Reading a minibinder interface on a methyltransferase domain

The target is a methyltransferase domain-containing protein from Bacillaceae, and the sequence used here may be just one domain of it. Its binding site is a largely hydrophobic stretch of beta strands, bordered by helices, loops and some charged side chains.

Target sequence: MDAVMAINSIEWVEQPLQVLNEFQKVLKPGGKLFLGLLGPTAGPRAHSYQRLYGKEAICNTMMPWEFERLALENGWELMDGMPVYKEEAKKLDTTNLPRFLKQALTFMWVFEFQKK

Starting binder, 70 residues: MSIYYFRFKDGKIHIKVVNDDDDDDDFDEEVVDNVKQLSKILVASLSPKFAEVIEMVLEKLDEDYIEKNN

Computed backbone of the complex, before any changes:
Amino acid sequence: MDAVMAINSIEWVEQPLQVLNEFQKVLKPGGKLFLGLLGPTAGPRAHSYQRLYGKEAICNTMMPWEFERLALENGWELMDGMPVYKEEAKKLDTTNLPRFLKQALTFMWVFEFQKK
Amino acid sequence: MSIYYFRFKDGKIHIKVVNDDDDDDDFDEEVVDNVKQLSKILVASLSPKFAEVIEMVLEKLDEDYIEKNN
Repeated sequence: MDAVMAINSIEWVEQPLQVLNEFQKVLKPGGKLFLGLLGPTAGPRAHSYQRLYGKEAICNTMMPWEFERLALENGWELMDGMPVYKEEAKKLDTTNLPRFLKQALTFMWVFEFQKK
Repeated sequence: MSIYYFRFKDGKIHIKVVNDDDDDDDFDEEVVDNVKQLSKILVASLSPKFAEVIEMVLEKLDEDYIEKNN
């Protein structure tokens, strides 16, 4: 395969690294992964609240900056990162924020990775 | 969970969709001629809330695979 697109998908798996390894197996050398990952305040992340009552939640706790590190440590090169901001964040000047704070303000952060 | 796989071959775009929610290992495989046709497939299969995300990815695919004469 030349490329893979995964939007709002890896938040629901127990083992994100296993999924990344499967993408590497199917991609050609230099193949691309485009991945959209929910920011911490995106609506579906609210499923995690029940963990405070000791219940399991299907949305994992992996944040965009954690996924970024995981991919970089495991054979991916970061080519680009693109924000889709929440409406509340569009009113803010985000220009000078560090990347992880920009990621925290997104509805979704979109990664472009390349298989090394 | 839906995962989309792309292959660019003979001036065509081949799309495979894998869904965890499907009852079997069936793939929906589509072959389209251009980014506009690809856009229609992605918009139809994903929630409207991802429209901006789809456009970002389509722009990257167009730059990397279609405009590059692959």

The binder lays its first strand alongside target residues D2 to M5, while its second helix crosses target F34, M82 and V84. All structures and effects described here are computed, with each effect coming from a comparison of predicted interfaces rather than from experiment. Each variant is built on, and compared with, the best design so far, called the incumbent. Mutations are always in the binder, and target residues are marked as such.

1. Problem: What does R7L+F50Y+V57T do to the starting design? Solution: Predicted affinity decreases sharply, and the variant is discarded. In the incumbent, R7 only grazes the target, but loop residue F50 sits against target I7, N8, F107 and M108, and V57 in the second helix meets target M5 and F34. Hydroxyl groups may be costly in such greasy surroundings, though the variant has no reliable pose in which to check this.

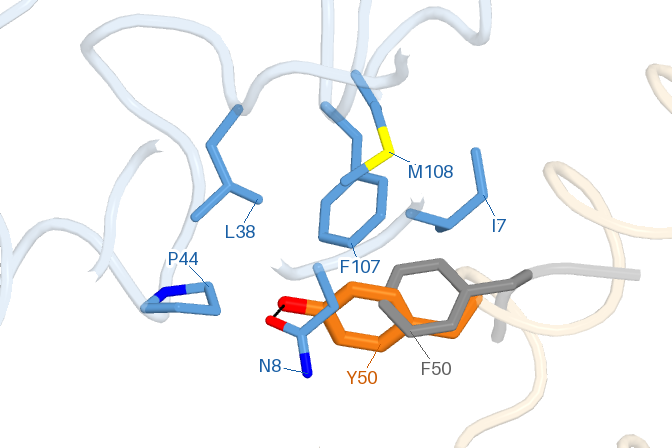
F50Y near target I7, N8, F107 and M108, with the old side chain gray, the new one orange and target residues blue. Only one of the repeated predictions is pictured each time, with dashes for its possible hydrogen bonds; the text goes by what most predictions agree on, which may be fewer bonds.

2. Problem: How does Y4L+F8L, in the first strand, fare? Solution: The predicted effect is strongly negative. Y4 lies against target M5 and F8 against target D2, each also hydrogen bonding through its backbone. With leucines, the binder cannot be placed with confidence. Leucine is hydrophobic but lacks a broad, flat face, so shape may matter at one or both positions.

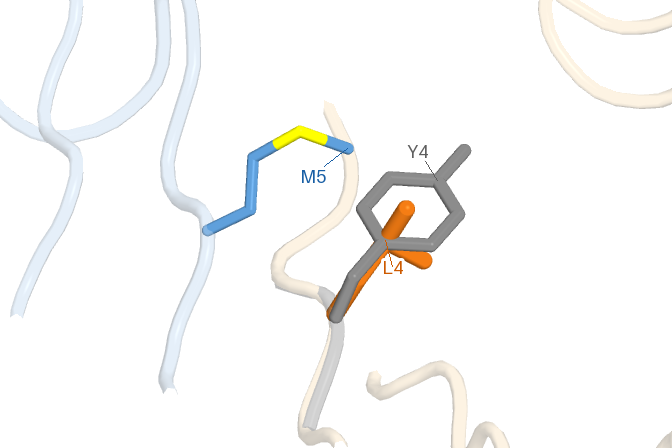
Y4L beside target M5.

3. Problem: What follows from I3L+Y5H+F50I? Solution: Computed binding goes down steeply. The incumbent's first strand uses I3 to reach target F23 and Y5 to cover target M1, V4 and V26. Histidine is more polar than tyrosine, and isoleucine offers less surface than F50 does to the patch around target F107. Either could hurt, but no dependable pose emerges.

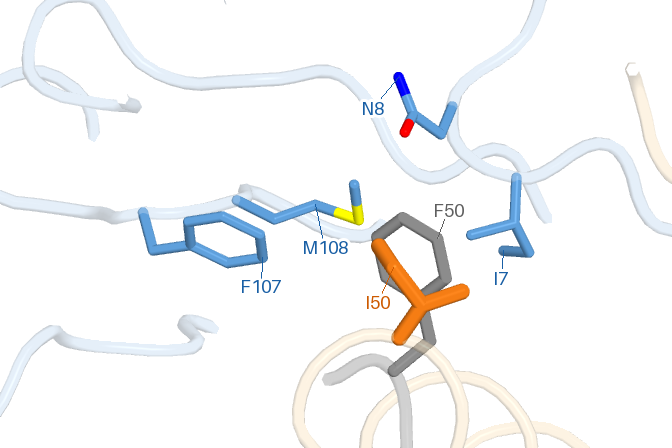
F50I with target I7, N8, F107 and M108.

4. Problem: Where does F6H+F8N+L42I lead? Solution: It is expected to reduce affinity greatly. F6 pairs with the backbone of target D2 and A3 and covers target A3 and M5, whereas H6 rests on target M1 and D2. N8 and first-helix I42 lose their predecessors' hold on target D2 and M5, respectively. Binder I3 replaces Y4 as the backbone partner of target M5, suggesting that the strand slips out of register.

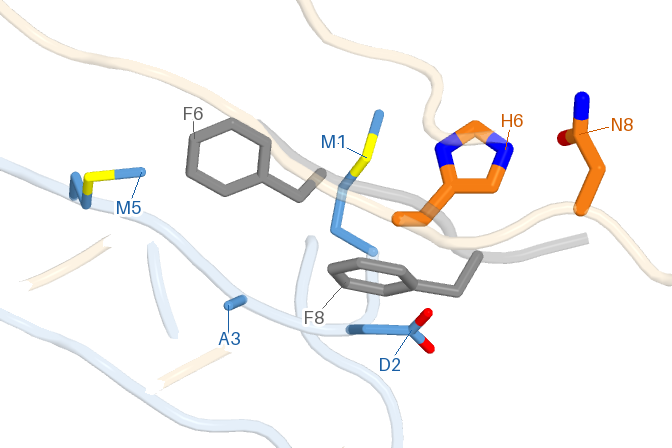
F6H and F8N near target M1, D2, A3 and M5.

5. Problem: What is the effect of Y4S+F8L+K16Q? Solution: Predicted affinity decreases by a wide margin, and no credible pose remains. K16, in the second strand, hardly reaches target M1 to begin with. The likelier causes are the rings removed from target M5 and D2, especially as variant 2 changes the same positions with the same result.

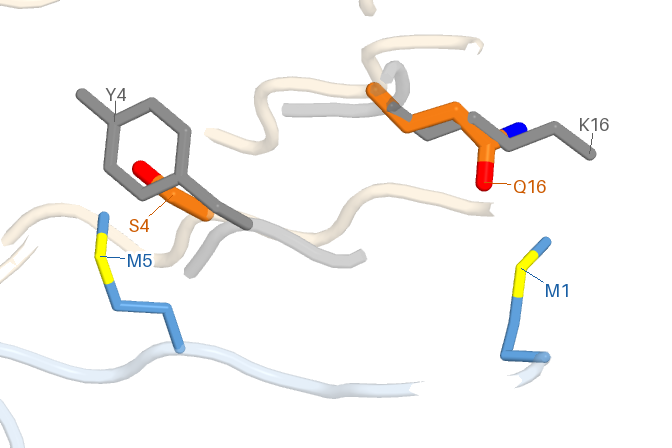
Y4S and K16Q near target M1 and M5, with the variant overlaid on the earlier design's pose.

6. Problem: How does Y4F+K49R compare with the starting design? Solution: Predicted affinity increases, and this variant becomes the incumbent. F4 keeps the backbone pairing and side-chain contact with target M5, and loop residue R49 rests on target F107 as lysine does. Phenylalanine suits a methionine neighbor, and arginine can stack on aromatic rings, but the unchanged contacts do not explain the gain.

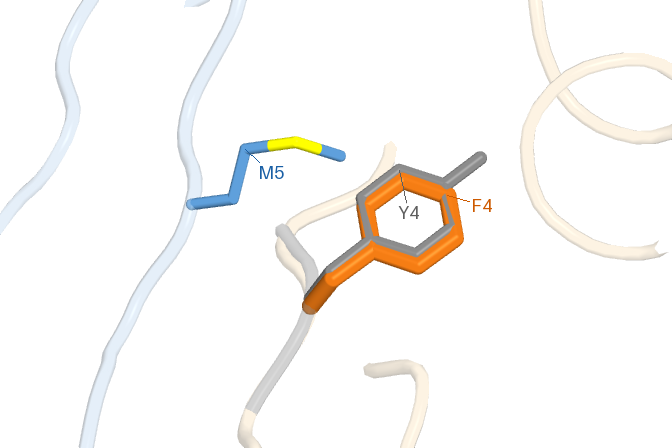
Y4F next to target M5.

7. Problem: What happens with I3V+L46Y? Solution: Computed binding goes down a long way. V3 still reaches target F23, while loop position 46 goes from brushing target M5 and I7 to making no lasting contact. Elsewhere, binder K16, L42 and F50 lose target M1, M5 and M108, respectively. A shorter strand residue or a bulkier loop residue may unsettle the surrounding packing.

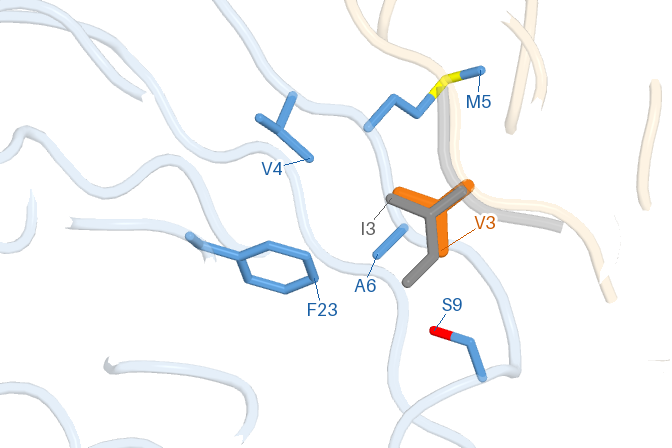
I3V among target V4, M5, A6, S9 and F23.

8. Problem: What does D21G+R49E+D64L bring? Solution: Predicted affinity is essentially unchanged, so the incumbent stays. Loop position 21 is off the interface, and E49 still lies on target F107. In the second helix, D64 forms a salt bridge with target K32 but sits near the like charge of target E112. L64 gives up attraction and repulsion alike to lean on the lysine, while binder Y65 loses target D2 and A3. Gains and losses may cancel.

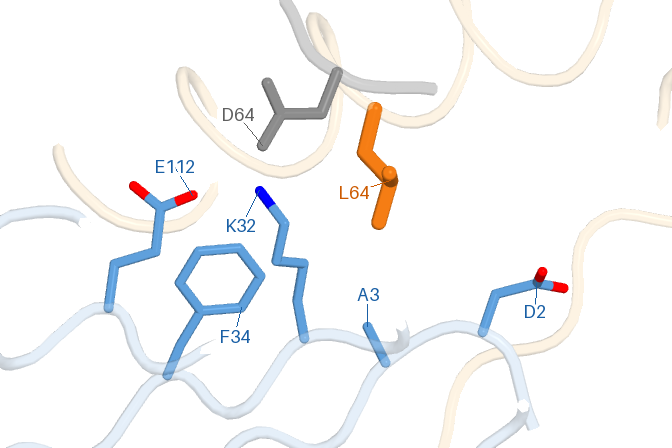
D64L near target K32, F34 and E112.

9. Problem: And S2L+D64L? Solution: The predicted effect is positive, and both mutations enter the incumbent. S2 has no lasting contact, whereas L2 hydrogen bonds through its backbone to target S9, perhaps because leucine steadies the start of the strand. L64 again rests on target K32, whose long aliphatic stem suits it. The gain comes despite binder Y65 losing target D2 and K16 losing target M1. The contrast with variant 8 hints at S2L, without isolating it.

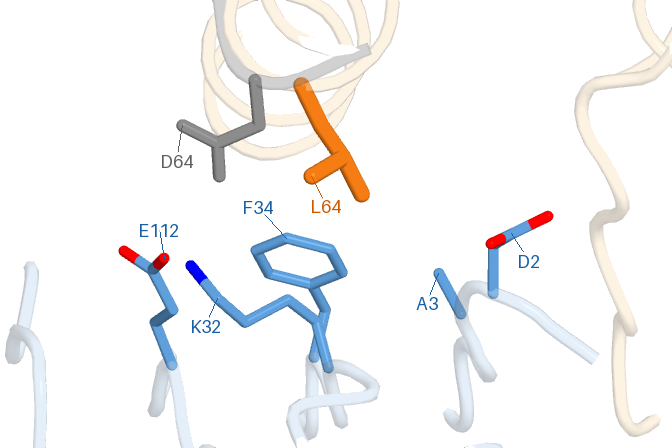
D64L with target D2, A3, K32, F34 and E112.

10. Problem: How does F4G+F50Y perform? Solution: It is expected to reduce affinity. G4 preserves the backbone pairing with target M5 but has no side chain to cover it. Y50 gains a hydrogen bond to target N8 and loses target I7. Binder L2 also moves from target S9 to target M5 and I7. The new polar bonds apparently do not repay the lost packing or glycine's flexibility.

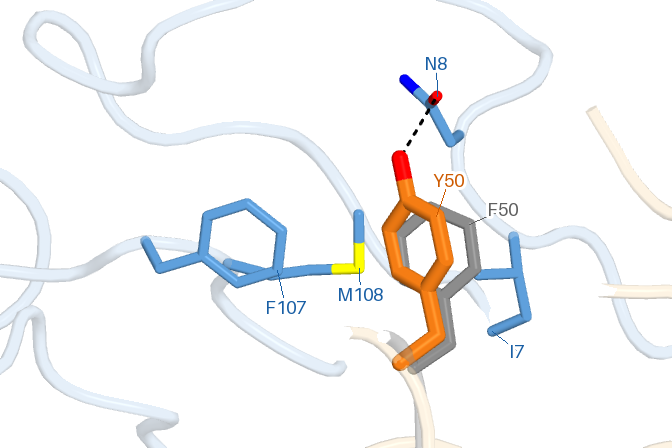
F50Y beside target I7, N8, F107 and M108.

11. Problem: What comes of F4V+E52M? Solution: Predicted affinity decreases. V4 still pairs with and touches target M5, but in the second helix M52 only skims target V84, where E52 sits firmly. Binder L2 again trades target S9 for target I7, M1 leaves target V13, and V53 leaves target V110. Although valine favors strands, it may be too small to replace the ring.

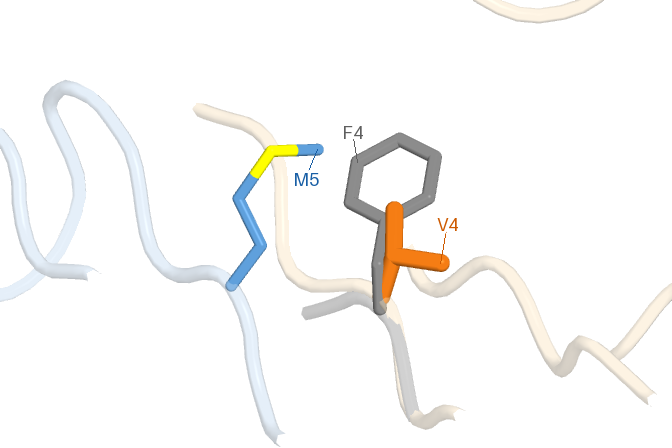
F4V alongside target M5.

12. Problem: What does F8N+R49Y do? Solution: The predicted effect is heavily negative. Y49 stays on target F107. N8 keeps the backbone hydrogen bond to target D2 but loses the ring's packing there, while binder R7 picks up target M1. That lost packing is a plausible cause, though the contacts change little for so large a drop.

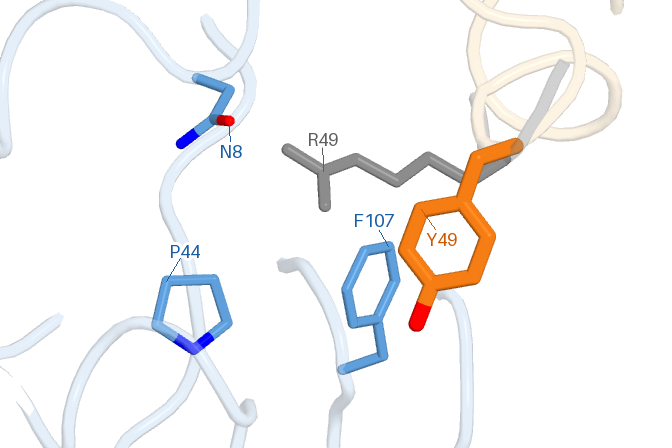
R49Y near target N8, P44 and F107.

13. Problem: How does F6A+M56L turn out? Solution: Computed binding goes down. A6 retains the strand pairing but no longer covers target A3 and M5, and binder L42 also loses target M5. In the second helix, L56 keeps target M82 and exchanges target V84 for V110. Removing the ring probably leaves a gap that backbone bonds cannot make up for.

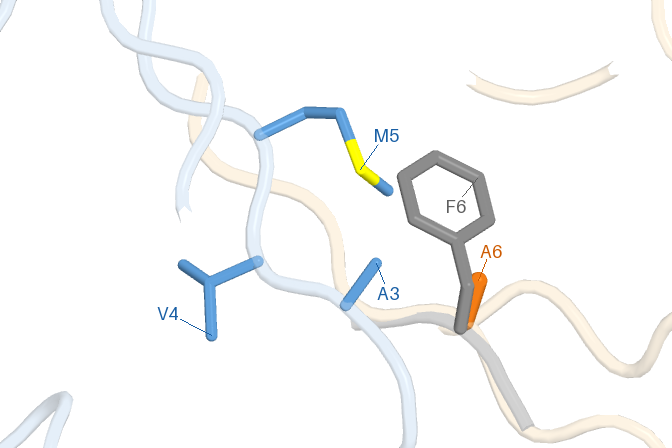
F6A opposite target A3, V4 and M5.

14. Problem: What is the result of F8Y+K60R? Solution: The predicted effect is neutral, and neither mutation is kept. Y8 reproduces the hydrogen bond and packing of F8 on target D2. In the second helix, R60 packs less against target D80 and E112 than lysine does, yet keeps the salt bridges to them and still touches target F34 and M82. Preserving the ring and the positive charge appears sufficient.

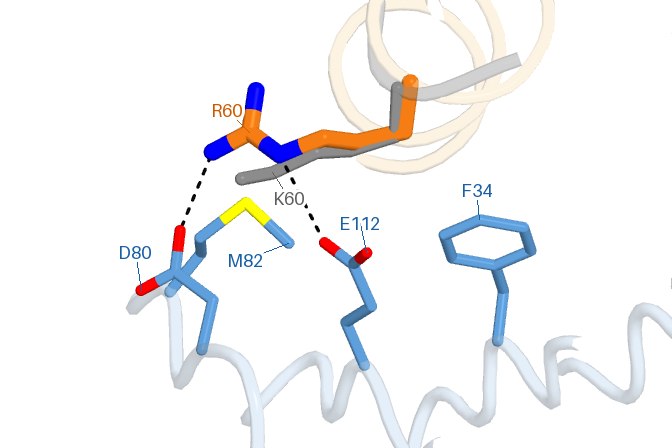
K60R among target F34, D80, M82 and E112.

15. Problem: What about F6N+V53M? Solution: Predicted affinity decreases drastically, leaving no trustworthy pose. Asparagine puts a polar group where F6 covers target A3 and M5. V53, in the second helix, is enclosed by target I7, V84, M108 and V110, where the longer methionine may not fit. Either change could be responsible.

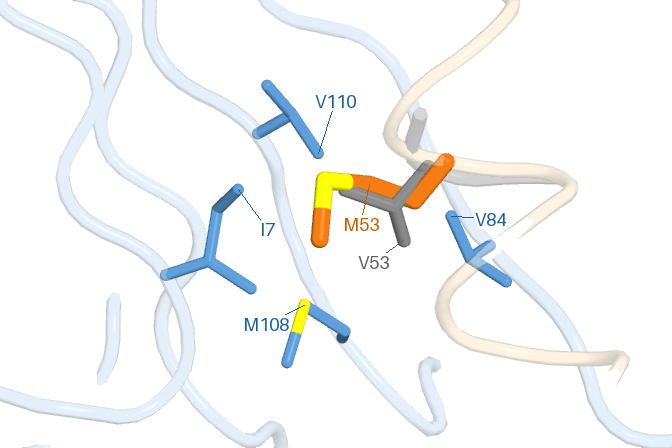
V53M with target I7, V84, M108 and V110.

16. Problem: Where does L2M+F8R+M56I leave the design? Solution: It is expected to reduce affinity. M2 keeps the backbone bond to target S9, and I56 shifts from target V84 to V110 while staying on target M82. R8 keeps its backbone bond to target D2 but loses the packing and forms no salt bridge there. A new salt bridge from binder E52 to target K90 apparently cannot compensate.

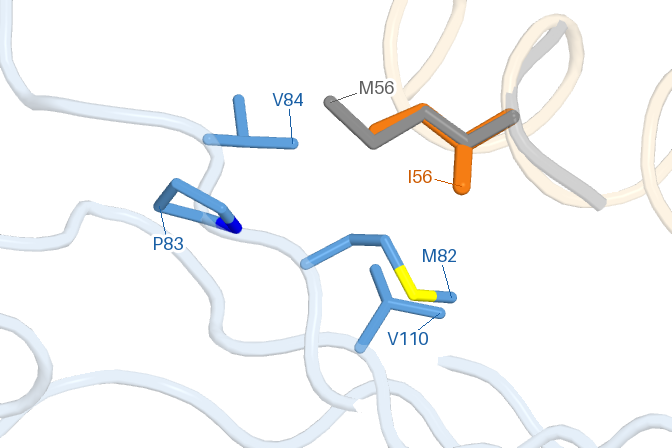
M56I near target M82, P83, V84 and V110.

17. Problem: How does M1L+F6V fare? Solution: The predicted effect is negative. At the binder's tip, L1 touches target S9 and V13 just as methionine does. V6 maintains the strand pairing and covers target A3 but falls short of target M5. Binder Y5 gains target F23 and L46 gains target I7, yet hydrophobicity without reach seems inadequate at position 6.

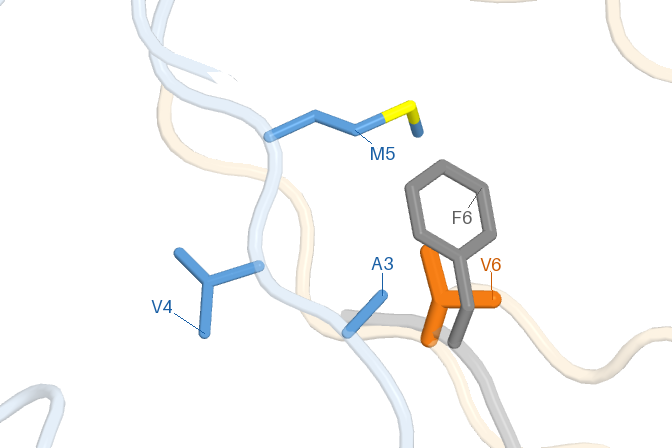
F6V facing target A3, V4 and M5.

18. Problem: What follows from I3W+F8K? Solution: Computed binding goes down. W3 spreads beyond target F23 to target A6 and V19, while K8 keeps only the backbone bond to target D2. Binder L2 loses target S9, and E52 loses target V84. Any benefit from tryptophan may be masked by the missing ring at position 8, or its bulk may itself displace the strand.

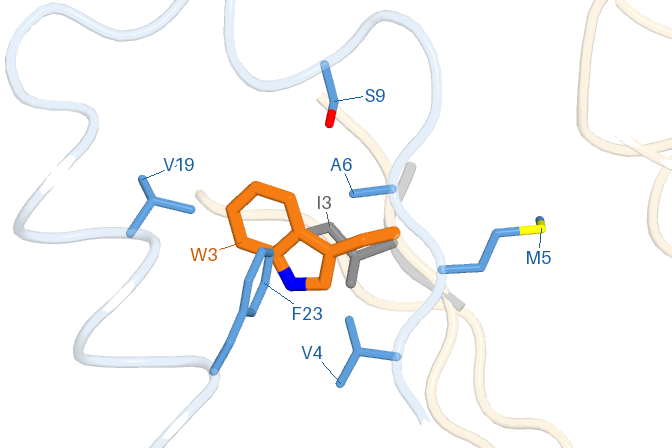
I3W among target A6, S9, V19 and F23.

19. Problem: What does V53A+M56Y+K68Y, in the second helix, do? Solution: It is expected to enhance affinity, and the variant becomes the incumbent. A53 only lightly touches the hydrophobic patch that valine occupies. Y56 gives up target V84, lies on target M82 and V110, and hydrogen bonds to target D80. Y68 makes no lasting contact, where lysine grazes target D2. Binder E52 gains a salt bridge to target K90 and L64 reaches target F34, although K60 leaves target M82. Alanine may make room for tyrosine, whose ring and hydroxyl suit a greasy patch with an acidic rim.

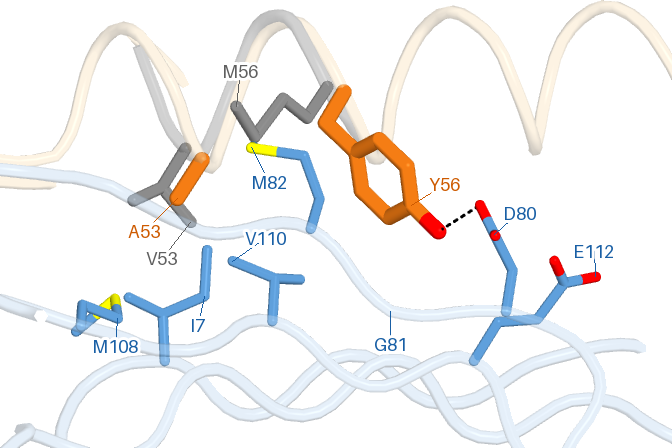
M56Y and V53A near target I7, D80, M82, M108 and V110.

Variant 19 is the overall best, carrying S2L+Y4F+K49R+V53A+M56Y+D64L+K68Y. Its modelled interface is confident, and its predicted affinity is far above that of the starting design.

Final binder: MLIFYFRFKDGKIHIKVVNDDDDDDDFDEEVVDNVKQLSKILVASLSPRFAEAIEYVLEKLDELYIEYNN

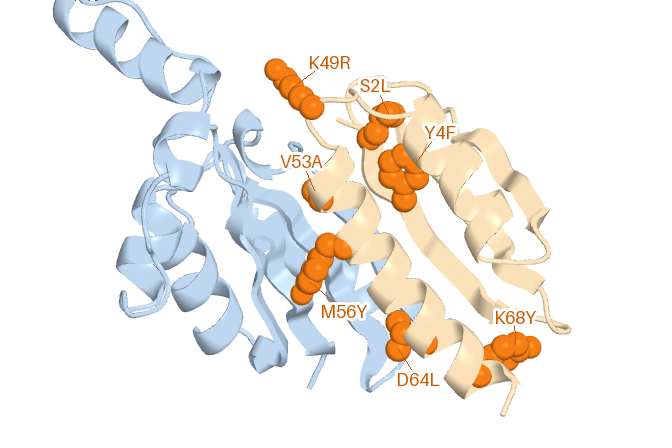
The final complex, with the target pale blue, the binder pale orange and side chains that differ from the start shown as orange spheres.

Because the mutations come in groups, the preferences at individual positions are inferences. The predictions favor a binder strand paired with target D2 to M5, with phenylalanine at binder positions 4 and 6 covering target M5, and phenylalanine or tyrosine at position 8 against target D2. Binder I3 and Y5 add hydrophobic contact with target F23 and V26, and L2 bonds through its backbone to target S9. In the loop, the favored residue at position 50 is phenylalanine, against target I7, F107 and M108.

Along the second helix, the predictions favor a small residue at position 53 together with tyrosine at 56, a positive charge at 60 facing target D80 and E112, and hydrophobic residues at 57, 61 and 64 around target F34. Above all, they argue against replacing the rings at binder positions 4, 6 and 8 with smaller or non-aromatic side chains, even when the backbone hydrogen bonds survive.